# Editing a minibinder against a CENP-V/GFA domain-containing protein

The target, from Pseudomonadota: MAESRTVARCTCGEVELEMTGHPILSAACHCDDCQAGSEQLERLPNAPKILDSAGGTAYLLYRKDRVRCPRGDEHLSDHKLKSTSPTSRVVASCCNTFMYLDFQRGHWLSMSRDRFVEDDWPLQVRIQTRFKPEGSTLPDDAPSYSAYPFKLIGKLVAARIAMLFQR

The starting binder, 78 residues long: LHHLIRQLRFHQRVRRILRRILRRLQRIYRRLKREGASKFAIDRAHILVEVTKLLIDFAEMEIDFYQRQIKAWLARHN

Computed backbone of the complex, before any changes:
Amino acid sequence: MAESRTVARCTCGEVELEMTGHPILSAACHCDDCQAGSEQLERLPNAPKILDSAGGTAYLLYRKDRVRCPRGDEHLSDHKLKSTSPTSRVVASCCNTFMYLDFQRGHWLSMSRDRFVEDDWPLQVRIQTRFKPEGSTLPDDAPSYSAYPFKLIGKLVAARIAMLFQR
Amino acid sequence: LHHLIRQLRFHQRVRRILRRILRRLQRIYRRLKREGASKFAIDRAHILVEVTKLLIDFAEMEIDFYQRQIKAWLARHN
């Protein structure tokens, strides 16, 4: 059976990412690392907006083995909040577009939802909302959790198990 | 303040326990690979190692949160 294919592109079109299969999860993260990292990247010349009004960044989580870059990988550059950070924010340097988070120890990539050409995956959860900016209002588009819900942990575990059995 | 410190200590204890479990599982996993154990036994140990690593990551996030809350509380009551 052919698996579904999904495409994400930077704003100028030079970088194309290809995902196969379904995302692990559609989530927006409001943690202060995501807020700080997204703010930093938004300051790059001509960078597109990343954060929503409540300090959230929207992602589609994919297994690392389900993502490839068929075009423009020479434009991808890593940005870290600190040189010792286990998380890289990968940017398409041609147009300063945030593409994805790469958590060094994790088995998934957190793909920028805004980069998807077609986006059929409704937002399933907002996480780490305990960090949202004071006075902001969380959008009423998904269940919100102040920390990490066990359902999210379970989905990441299930994805890791599937990878170990090459499924 | 007492609540924040209690929560921080709880998650630090969780992380400490999980790190201990991880070290034991890693030794078991390495031994099973070295001895050529069954694929099932090796895969089971590998899954347990990876799940434990993920749980440690979440505990570390909780520790960071409560450390930041305590720091903020101390700054307000300086």
């Amino acid at each position: 059976m052919a698996e579904s294919r999904t495409v994400a592109r930077c704003t100028c079109g030079e970088v194309e990412l290809e995902m196969t299969g379904h995302p692990i999860l559609s989530a927006a993260c409001h943690c202060d690392d995501c807020q700080a990292g997204s703010e930093q990247l938004e300051r790059l010349p001509n960078a597109p907006k990343i954060l929503d009004s409540a300090g959230g960044t929207a992602y589609l989580l994919y297994r690392k083995d389900r993502v490839r870059c068929p075009r423009g990988d020479e434009h991808l550059s890593d940005h870290k909040l600190k040189s010792t950070s286990p998380t890289s924010r990968v940017v398409a340097s041609c147009c300063n577009t945030f593409m994805y988070l790469d958590f060094q120890r994790g088995h998934w990539l957190s793909m920028s939802r805004d980069r998807f050409v077609e986006d059929d995956w409704p937002l399933q959860v907002r996480i780490q909302t305990r960090f949202k900016p004071e006075g902001s209002t969380l959008p009423d588009d998904a269940p919100s959790y102040s920390a990490y819900p066990f359902k999210l942990i379970g989905k990441l575990v299930a994805a890791r198990i599937a990878m170990l059995f090459q499924r | 303040l007492h609540h924040l410190i209690r929560q921080l200590r709880f998650h630090q204890r969780v992380r400490r326990i999980l790190r201990r479990i991880l070290r034991r599982l890693q030794r078991i996993y390495r031994r099973l690979k070295r001895e050529g154990a069954s694929k099932f036994a090796i895969d089971r140990a590998h899954i347990l190692v990876e799940v434990t690593k993920l749980l440690i990551d979440f505990a570390e996030m909780e520790i960071d949160f409560y450390q930041r809350q305590i720091k903020a509380w101390l700054a307000r009551h300086n």

The target site combines a hydrophobic helical surface, running from L152 to F165 and interrupted by R160, with aromatic F103, W108, F131 and Y148 and charged D32, R105 and R130.

All structures and binding outcomes here are computed, and none is measured. Each design is made from and compared with the template, the best design so far. The first template is the starting binder, which cannot be placed reliably on the target. All edits lie in the binder's second helix.

## H46F

What happens when histidine 46 becomes the more hydrophobic phenylalanine?

Result: Predicted binding is about the same. Neither version docks convincingly, so contacts offer no explanation.

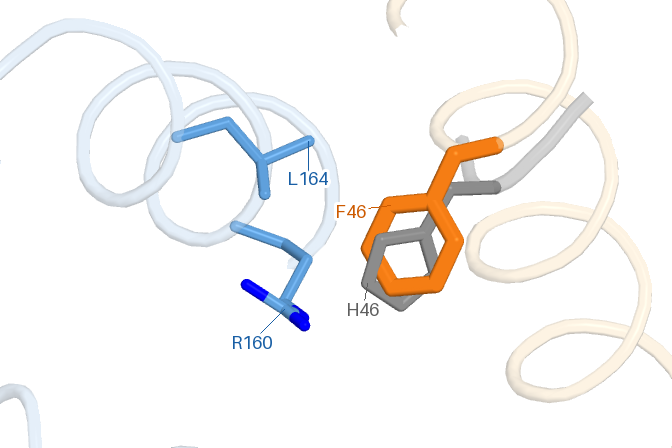
H46F with target R160 and L164; close-ups show the old side chain in gray, the new in orange and target residues in blue. In every panel, a dashed line is a polar contact in that particular model; the text follows the consensus of the predictions, so the two can differ.

## F58S

How does a small, polar serine fare in place of phenylalanine 58?

Result: The design is predicted to bind worse. Losing hydrophobic surface may matter, but there is no reliable pose to confirm this.

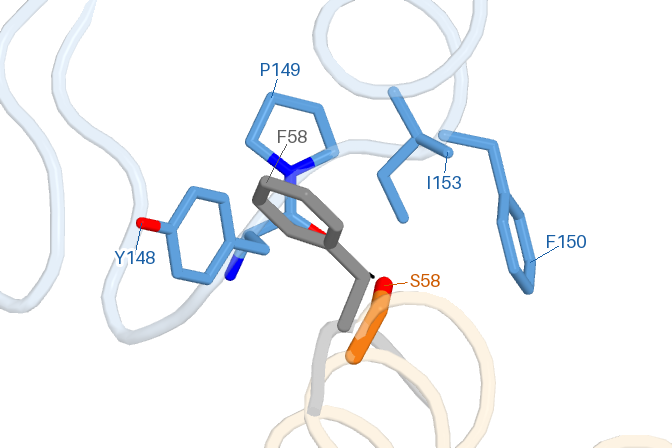
F58S with target Y148, P149, F150 and I153, the old binder laid onto the new pose.

## F58L

What does leucine, hydrophobic but not aromatic, do at position 58?

Result: It makes a poorer predicted binder. Placement remains uncertain, though hydrophobicity alone seems insufficient here.

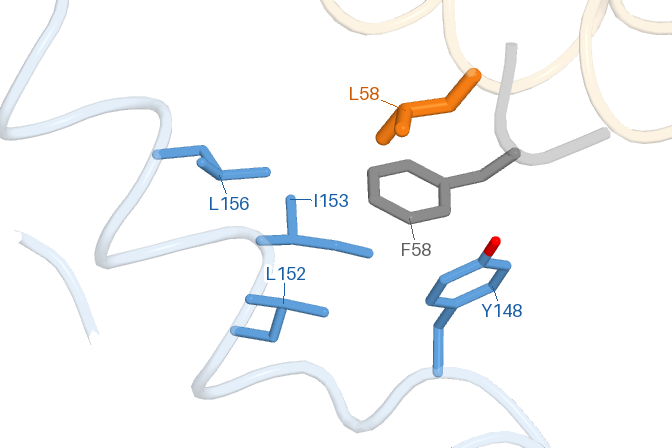
F58L with target Y148, L152, I153 and L156.

## D57E

Does lengthening the acid at position 57 by one carbon matter?

Result: Predicted binding hardly changes. The binder still has no settled position, and the template keeps D57.

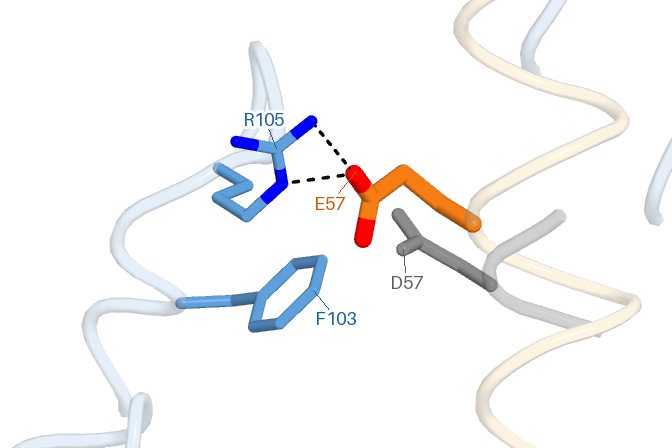
D57E with target F103 and R105.

## D57G, F58L and F65Y

How do glycine at 57, leucine at 58 and tyrosine at 65 fare together?

Result: They are predicted to diminish binding, again without a dependable pose. F58L is unfavorable alone and glycine can destabilize helices, but the effects cannot be separated.

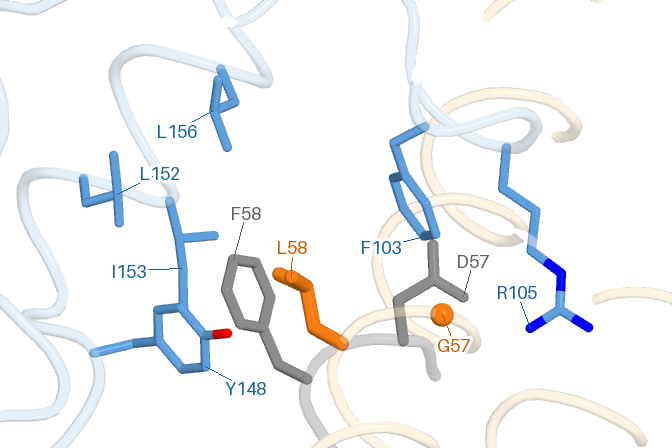
F58L and D57G with target F103, R105, Y148, L152, I153 and L156.

## E50D

What follows from shortening glutamate 50 to aspartate?

Result: The design is predicted to bind far more tightly and becomes the template. The binder now has a well-defined pose, in which D50 rests against target R160 and forms a salt bridge with it. Since the charge is unchanged, the shorter side chain probably positions it better.

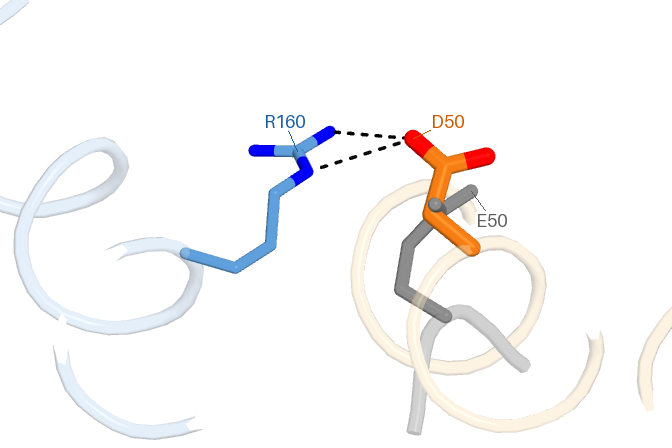
E50D with target R160.

## F58I

How does branched isoleucine compare with phenylalanine at 58?

Result: It gives a far poorer predicted binder. Binder F58 lies against target Y148, I153 and L156, whereas with I58 the whole pose becomes uncertain. Isoleucine probably cannot fill the space the flat ring occupies.

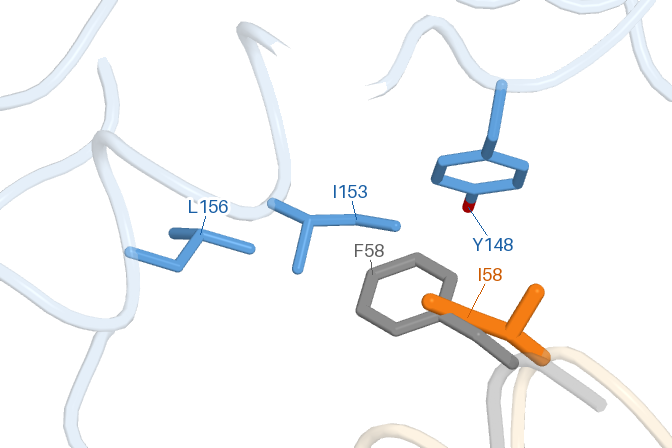
F58I with target Y148, I153 and L156.

## I47L and F65Y

What comes of pairing leucine at 47 with tyrosine at 65?

Result: The pair is predicted to boost binding, and both edits enter the template. Binder L47 keeps isoleucine's contacts with target R160 and I161 but loses L164. Binder Y65 meets target R130 and F131, as phenylalanine does. These contacts do not explain the gain, and neither edit can be credited alone.

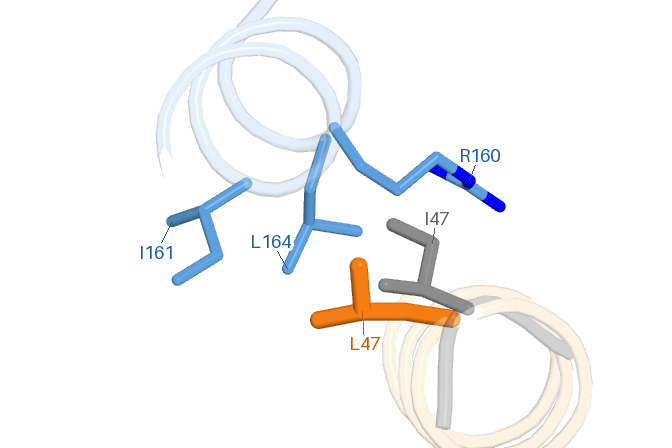
I47L with target R160, I161 and L164.

## L47T

What if position 47 carries a smaller, polar threonine?

Result: The design is predicted to bind better and takes over as template. Like leucine, T47 touches target R160 and I161, but it adds a hydrogen bond to R160, a plausible source of the gain. Binder R44 also comes into contact with target L164, and binder V51 with target R160.

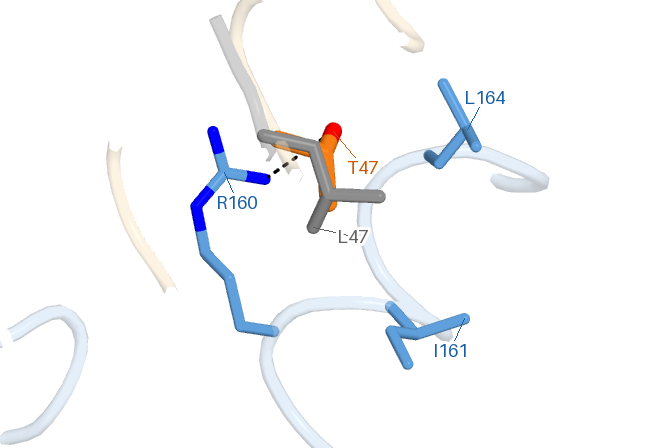
L47T with target R160, I161 and L164.

## R68E

What does reversing the charge at position 68 do?

Result: Predicted binding stays about level, and the template keeps R68. The edit removes a salt bridge to target D32, leaving E68 without a steady partner, and binder R44 loses touch with target L164. That bridge apparently contributes little.

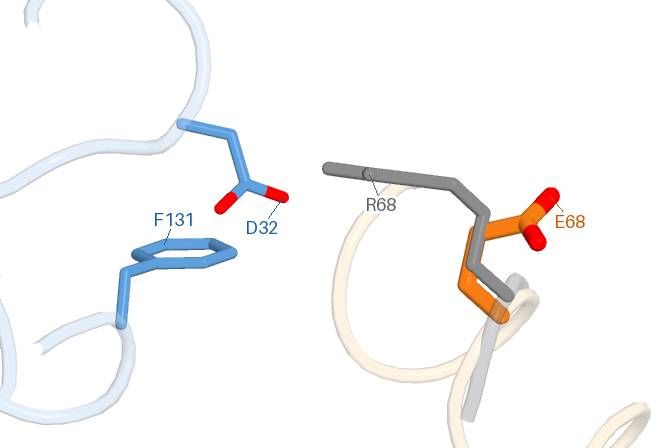
R68E with target D32 and F131.

## R44F, H46K and M61V

How does the binder respond to phenylalanine at 44, lysine at 46 and valine at 61?

Result: It is predicted to bind more tightly, and all three edits are carried forward. Their partners are unchanged: 44 meets target L164, 46 grazes target R160, and 61 meets target Y148. Binder F58 additionally reaches target L152. Snugger hydrophobic packing may be responsible, though no single edit is isolated.

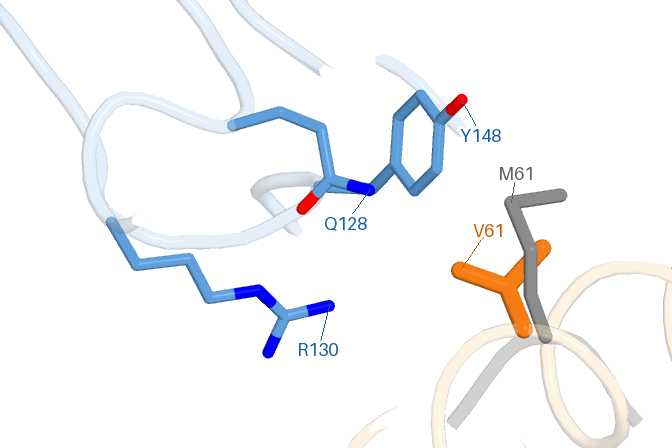
M61V with target Q128, R130 and Y148.

## Y65E

What happens when glutamate replaces tyrosine 65?

Result: The design is predicted to bind more weakly. E65 still touches target R130 and F131, but binder D57 loses contact with target F103, and binder R68 its bridge to target D32. A ring probably suits this arginine and phenylalanine surface better than an acid does.

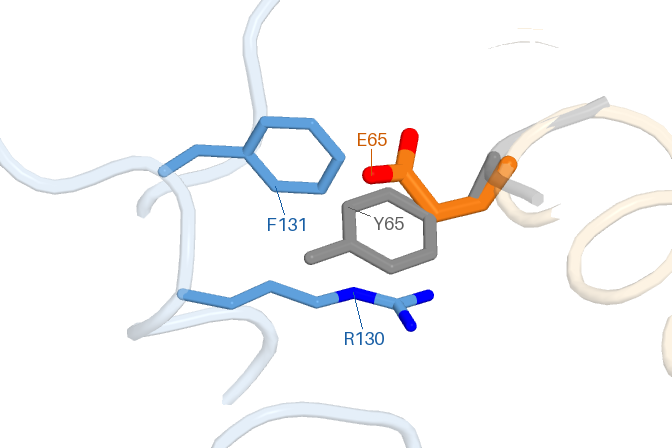
Y65E with target R130 and F131.

## E62I

How does hydrophobic isoleucine fare in place of glutamate 62?

Result: The edit is predicted to diminish binding sharply. Binder E62 forms a salt bridge with target R130, while I62 makes no lasting target contact. This suggests that the charge pair is an important anchor.

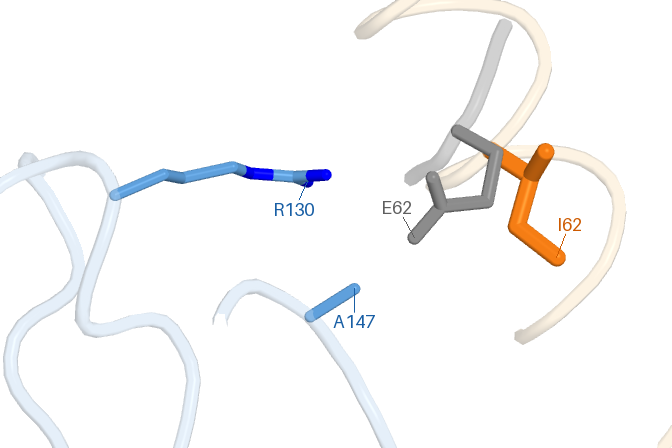
E62I with target R130 and A147.

## F58Y

What does adding a hydroxyl to the ring at 58 do?

Result: The design is predicted to bind far worse. Y58 gains a hydrogen bond to the backbone of target Y148 and still touches Y148 and I153, but loses L152 and L156. Binder V61 also parts from target Y148. Accommodating the hydroxyl probably shifts the ring out of its hydrophobic seat.

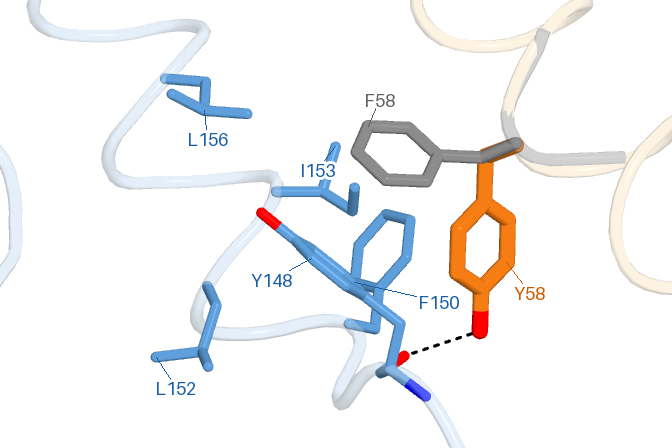
F58Y with target Y148, F150, L152, I153 and L156.

## F44K, K46H and D57T

What is the combined effect of lysine at 44, histidine at 46 and threonine at 57?

Result: Predicted binding is much the same, so the template stands. Binder K44 only brushes target L164, and 46 remains marginal at target R160. Binder T57 keeps contact with target F103 but lacks aspartate's salt bridge to R105, and binder F58 loses target L152. These interactions seem dispensable, unless the edits offset one another.

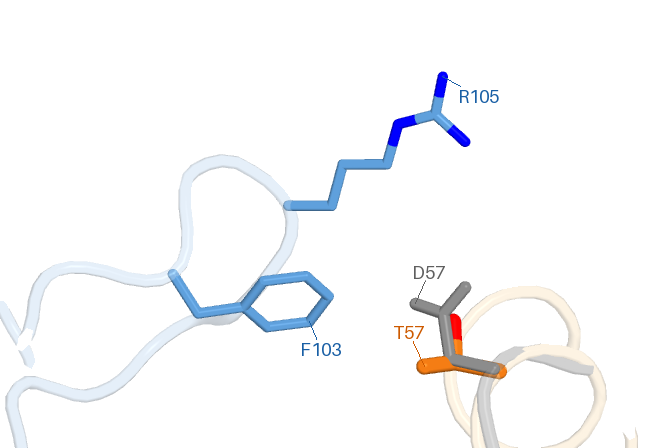
D57T with target F103 and R105.

## D50W

What if aspartate 50 becomes a bulky tryptophan?

Result: This is a poorer predicted binder. W50 spreads across target R105, G106 and R160 but cannot form the salt bridge. Binder T47 also loses its hydrogen bond to target R160 and its contact with I161. Broader contact apparently does not repay those losses.

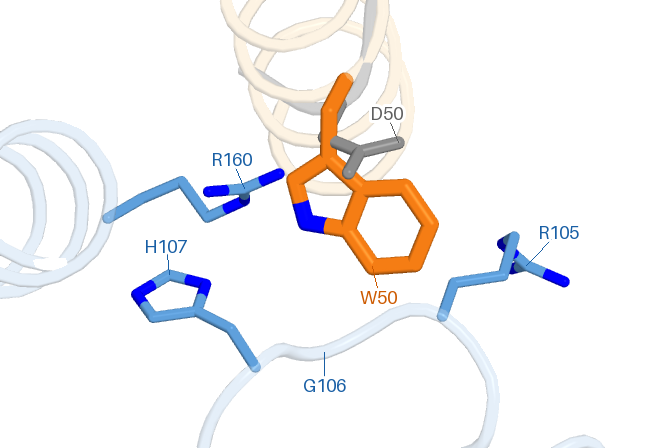
D50W with target R105, G106, H107 and R160.

## The final design

The best design overall carries R44F, H46K, I47T, E50D, M61V and F65Y. It has a confidently modelled interface and is predicted to bind far better than the start.

Its sequence: LHHLIRQLRFHQRVRRILRRILRRLQRIYRRLKREGASKFAIDFAKTLVDVTKLLIDFAEVEIDYYQRQIKAWLARHN

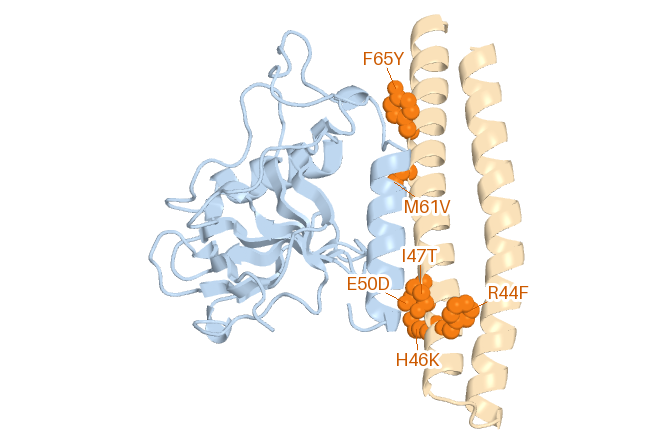
The final complex, with the target pale blue, the binder pale orange and side chains that differ from the start as orange spheres.

## What does this target want from a binder?

The predictions favor a helix with a hydrophobic center between two acidic anchors. Phenylalanine at 58 fits target Y148, L152, I153 and L156, while aspartate at 50 pairs with target R160 and glutamate at 62 with target R130. Threonine at 47 adds a hydrogen bond to target R160, and an aromatic ring at 65 suits target R130 and F131.

In the model, binder F40 and F44 cover target L164, V51 meets target V157, L54 meets target W108 and V61 meets target Y148, though none is tested alone. Position 46 and the salt bridges from 57 and 68 appear more forgiving.

The predictions disfavor serine, leucine, isoleucine and even tyrosine at 58, glutamate or tryptophan at 50, isoleucine at 62 and glutamate at 65.